# Fitting a two-helix minibinder to a bacterial J domain

A histidine sits at the start of a helix in the target, a bacterial J domain-containing protein, and aromatic and leucine side chains from both helices of a 76-residue minibinder gather around it. All structures and binding outcomes here come from computation, and none has been measured.

Target sequence: MPDNSYAAAGADEWVIWNGEHGLVTTATLGHVEAGPDGRRAWLEEPFDMVGPFDLDELEARGRIAFAACIVMSRQRWQDDQVELRRESLHLRRAAQQRMNEEFARFAGRRQGRQEAPRQPADERPHREALGLPASGRLERRQVNAAFRRLAQKAHPDVGGSHEQFVRITKAREVLLDTLS

Starting binder: SEEEEDLEDDIDALGYIQFYFKFLLVHISNLQILIEQSSDEEWREEYRRKKERLEELAEELAEIMQRIMRRIRRAQ

That histidine is the target's H162. Each round changes one binder residue in the parent, the best design so far.

## Round 1: L57E

The binder's L57, on helix 2, packs against the target's H162, E163 and V166. The calculation is indifferent to glutamate here. E57 hydrogen-bonds to H162 but puts its negative charge near E163, so gain and penalty may cancel. The binder's Y20 also shifts its hydrogen bond from H162 to the target's A154 backbone.

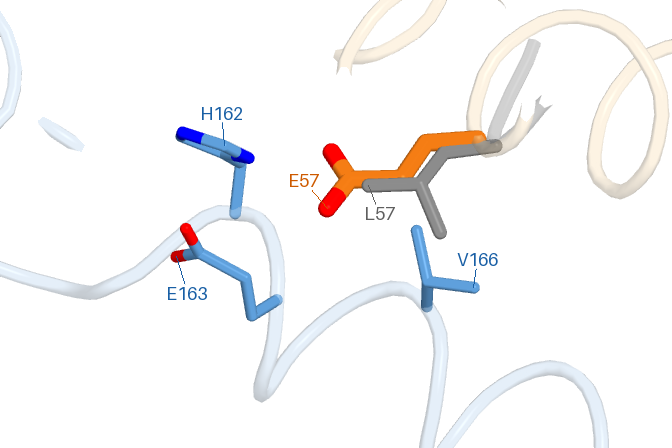
L57E beside the target's H162, E163 and V166, with the old side chain gray, the new one orange and target residues blue. Here and below, any dashes link polar atoms that lie close in one sampled model; some don't hold up in repeat predictions, and the text doesn't count them.

## Round 2: Y16F

On helix 1, Y16 lies against the target's F147, R148, A151 and Q152. Removing its hydroxyl is expected to neither help nor hurt. F16 exchanges F147 for F165 and keeps the other contacts, suggesting that the ring does most of the work.

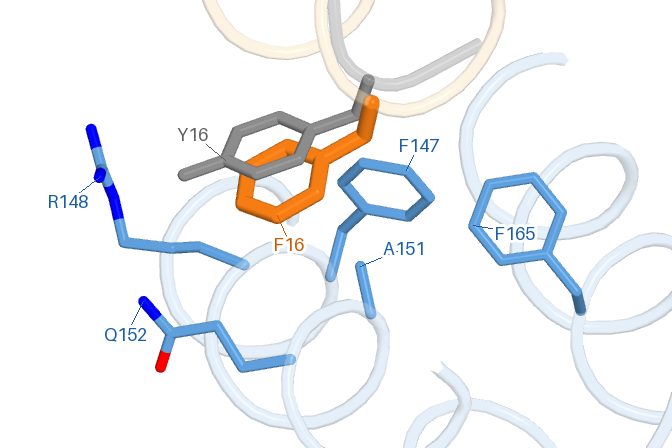
Y16F with the target's F147, R148, A151, Q152 and F165.

## Round 3: V26G

V26, on helix 1, rests on the target's N18, H21 and L23. With glycine, predicted stability is about the same. G26 only grazes N18 and H21, so the valine's packing probably contributes little.

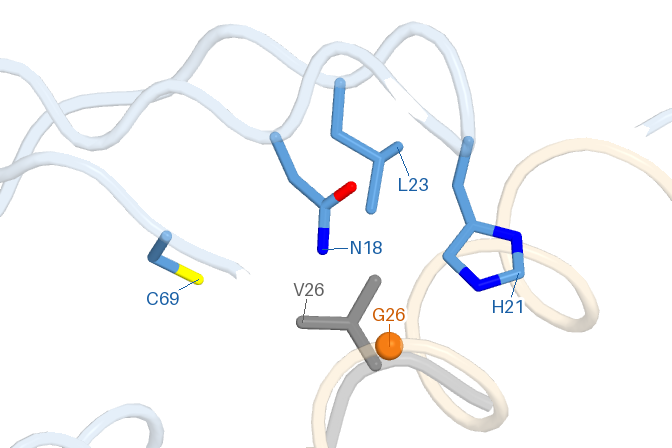
V26G near the target's N18, H21, L23 and C69.

## Round 4: Q66Y

Late in helix 2, the binder's Q66 touches the target's A107. Tyrosine is neither favored nor disfavored. Its ring packs on the target's F103 instead, apparently an even trade.

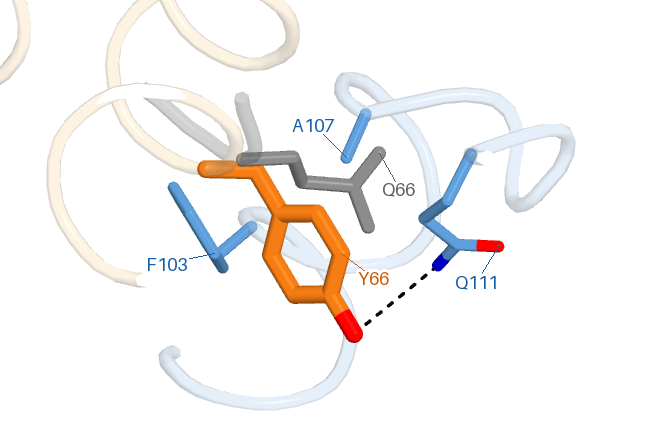
Q66Y with the target's F103, A107 and Q111.

## Round 5: D6Q

D6, near the start of helix 1, forms a salt bridge with the target's R140. The change to neutral glutamine makes no predicted difference. Q6 packs on R140 and hydrogen-bonds to the target's N144, which may compensate for the lost charge pair.

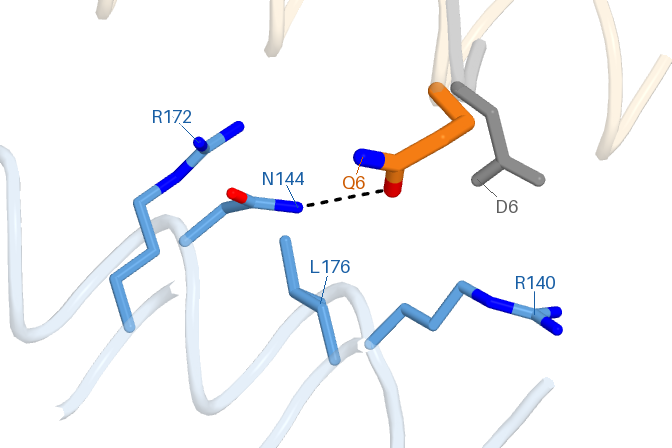
D6Q among the target's R140, N144, R172 and L176.

## Round 6: D6E

The same aspartate, paired with the target's R140, now becomes glutamate. The calculation puts this level with the parent. E6 keeps the salt bridge and adds packing on R140; this end of the helix seems tolerant of different polar side chains.

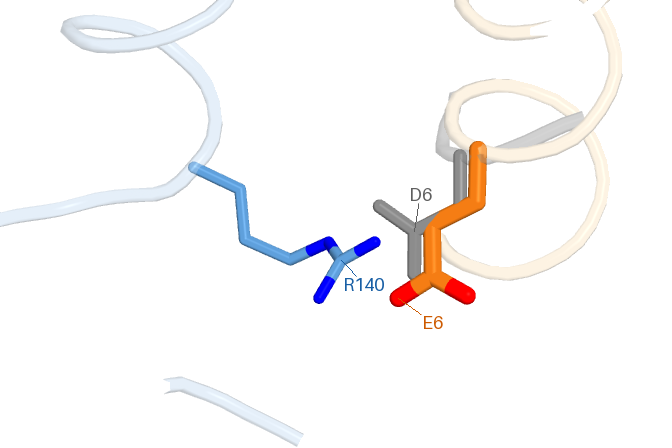
D6E beside the target's R140.

## Round 7: A62I

A62, on helix 2, sits against the target's F103, F106 and A107. Isoleucine leaves the predicted stability essentially unchanged. I62 touches the same residues, but the binder's M65 and M69 lose F103, and its F21 loses F106. The added bulk may simply displace neighboring contacts.

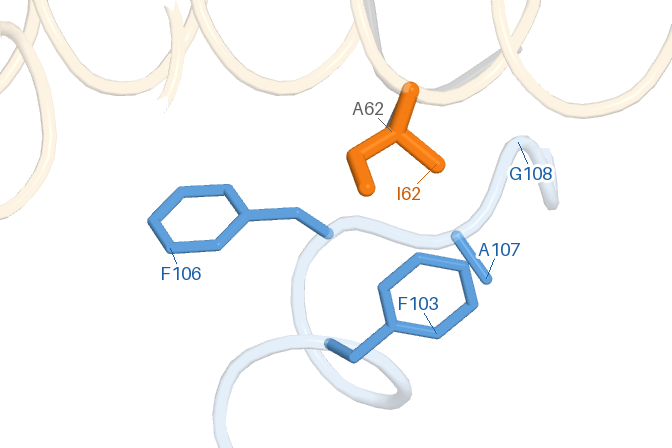
A62I against the target's F103, F106, A107 and G108.

## Round 8: M65T

A turn farther along, the binder's M65 packs on the target's F103. No real effect is expected from threonine. T65 still reaches F103, so a long side chain appears unnecessary.

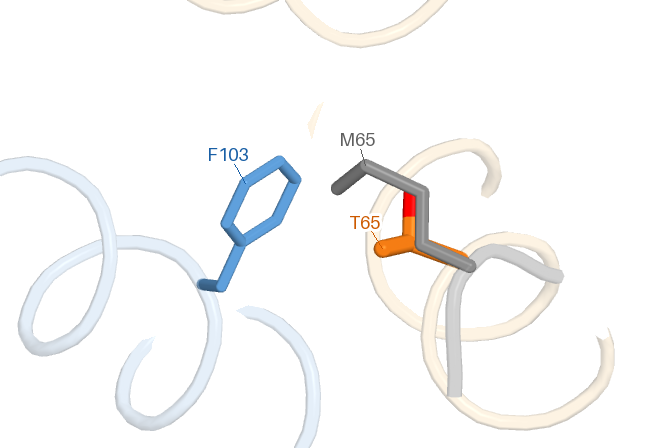
M65T beside the target's F103.

## Round 9: V26Q

Glutamine replaces the binder's V26, which contacts the target's N18, H21 and L23. The calculation shows no preference. Q26 merely brushes the target, and the binder's N30 loses its contacts with A67 and A68. As with glycine, little seems to depend on snug packing here.

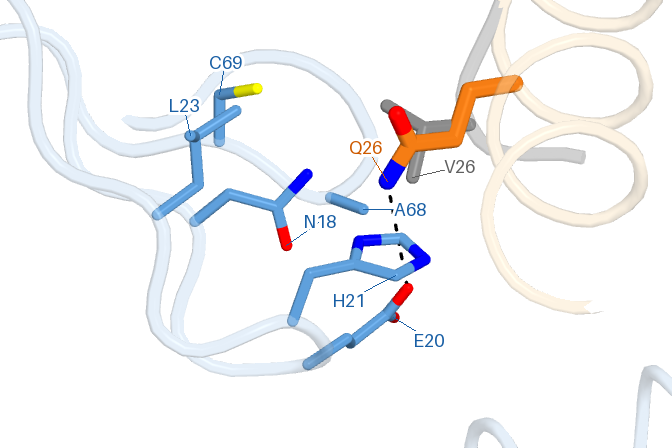
V26Q near the target's N18, E20, H21, L23, A68 and C69.

## Round 10: A13D

A13, on helix 1, packs against the target's F147 and R172. Aspartate is predicted to neither stabilize nor destabilize the complex. D13 forms salt bridges with R148 and R172, but the binder's D12 loses its own bridge to R148. With acids already serving these arginines, another may mostly redistribute the pairing.

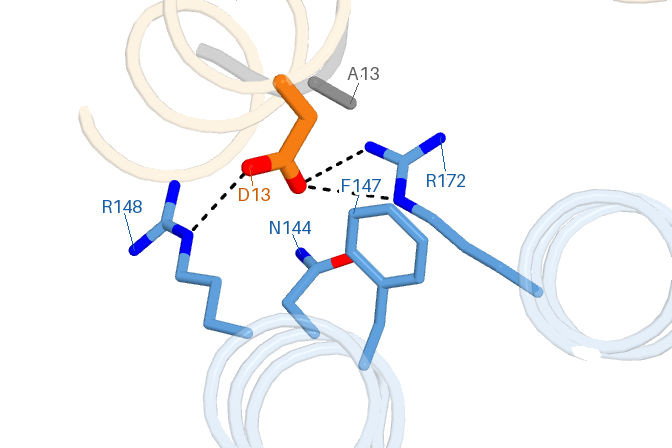
D13 replacing A13 among the target's N144, F147, R148 and R172.

## Round 11: L57Y

The parent is still the starting design, whose L57 contacts the target's H162, E163 and V166. Tyrosine is predicted to stabilize the complex, and L57Y is carried forward.

Y57 touches the same residues, while the binder's R53 loses its salt bridge to E163, so the contacts alone do not explain the gain. A broad ring plausibly covers this surface better than leucine, without bringing a negative charge up to E163 as glutamate does.

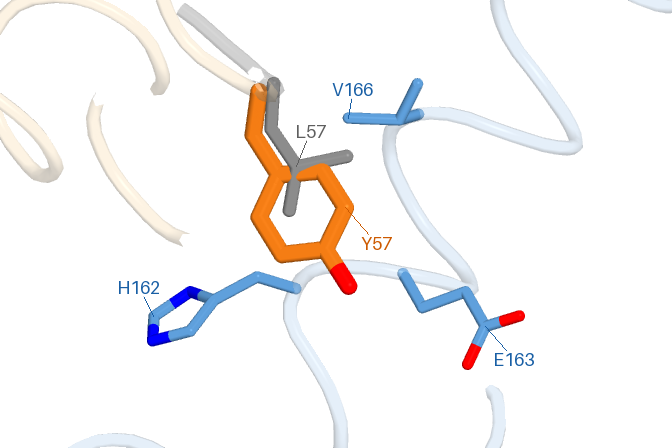
L57Y against the target's H162, E163 and V166.

## Round 12: L31V

L31, on helix 1, touches the target's loop residue M49. The calculation rates valine about equal to the parent, so leucine stays. V31 retains the contact, and either hydrophobic side chain seems sufficient.

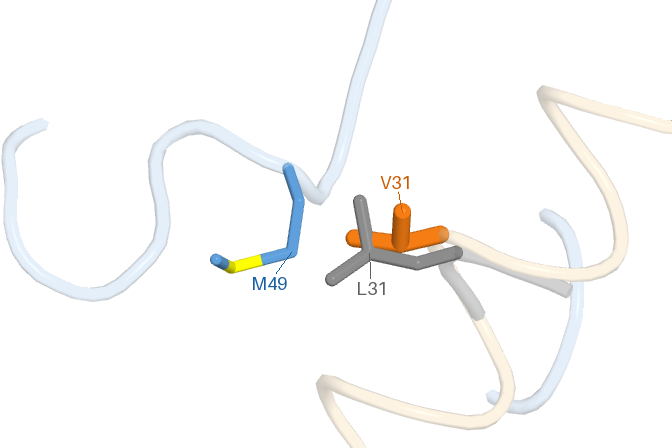
L31V beside the target's M49.

## Round 13: Y20F

In the middle of helix 1, Y20 packs on the target's H162 and F165 and hydrogen-bonds to H162. Phenylalanine is disfavored by the calculation, and the parent stands. F20 keeps the packing and adds the target's P156, but cannot make the hydrogen bond. The hydroxyl therefore probably matters here, in contrast to position 16.

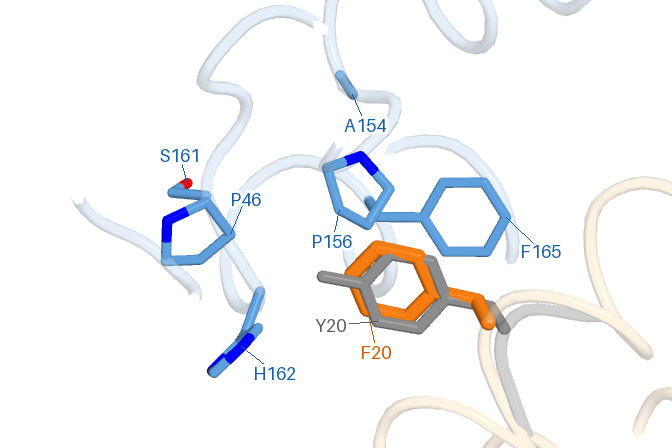
Y20F surrounded by the target's P46, A154, P156, S161, H162 and F165.

## Round 14: Y20H

Histidine now replaces Y20, with its hydrogen bond to the target's H162 and packing on H162 and F165. This change is expected to hurt, and tyrosine is retained.

H20 preserves those interactions, so a hydrogen bond alone is apparently not enough. The smaller, more polar ring may fill the space less well. Together, the two variants suggest that the site prefers a large ring with a polar tip.

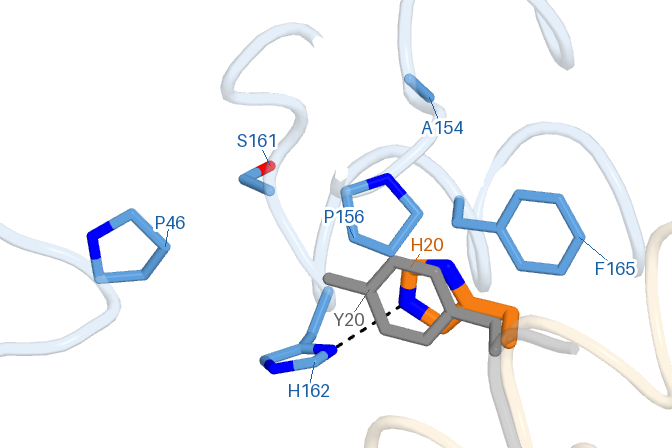
Y20H amid the target's P46, A154, P156, S161, H162 and F165.

## Round 15: E63Q

E63, on helix 2, packs against the target's R110 and forms a salt bridge with it. The calculation favors glutamine, and E63Q joins L57Y in the parent.

Q63 leaves R110, packs on A107 and hydrogen-bonds to the backbone of R109. An amide can donate a hydrogen bond, which a carboxylate cannot, and anchoring to the backbone may be worth more than pairing with a flexible arginine. Elsewhere, the binder's F19 gains P156 and its Y20 bonds to the H162 backbone, though both also appear with L31V without a predicted benefit.

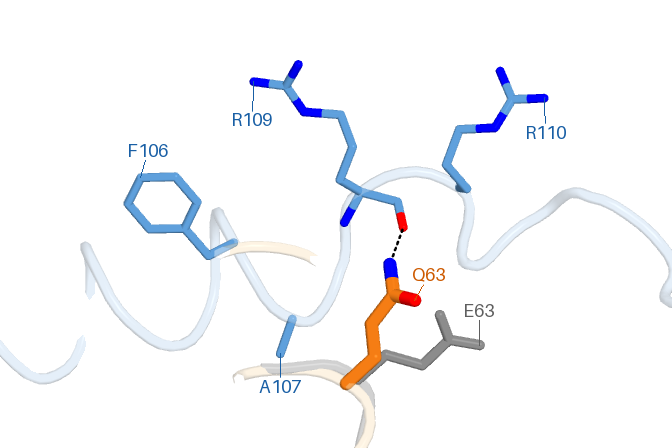
E63Q with the target's F106, A107, R109 and R110.

## What this target wants from a binder

The best design carries L57Y and E63Q. The calculation favors it over the start by a large margin and models its interface with confidence.

Final binder: SEEEEDLEDDIDALGYIQFYFKFLLVHISNLQILIEQSSDEEWREEYRRKKERLEEYAEELAQIMQRIMRRIRRAQ

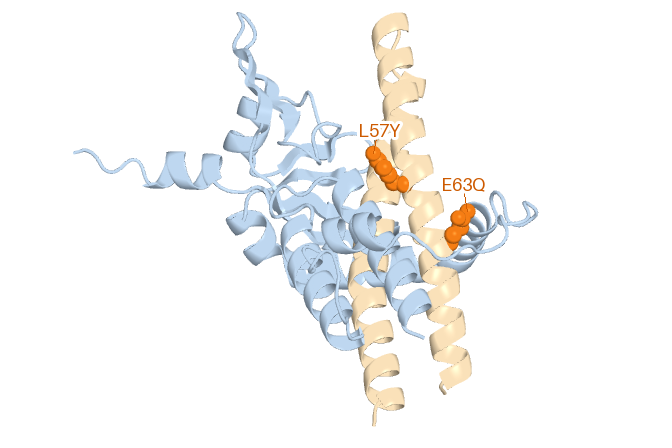
The final complex, with the target pale blue, the binder pale orange and side chains that differ from the start as orange spheres.

The predictions favor tyrosines at binder positions 20 and 57, around the target's H162, F165 and V166, and neutral glutamine at 63, beside the R109 backbone. They argue against phenylalanine or histidine at 20.

Hydrophobic packing supports these positions in the model. The binder's Y16, I17 and L61 cover the target's helical surface around F147, F165 and T169. Its F19 and F23 meet P156, while F21, A62 and M65 meet the F103 and F106 patch. Acids early in helix 1 pair with the target's R140, R148 and R172. Many of these binder positions are never varied, so their importance is inferred from structure alone.

Positions 6, 16, 26, 31, 65 and 66 tolerate the changes tried. Extra acid at 13 or 57 and extra bulk at 62 bring no predicted gain, so avoid adding a charge or a contact without checking what it repels or displaces.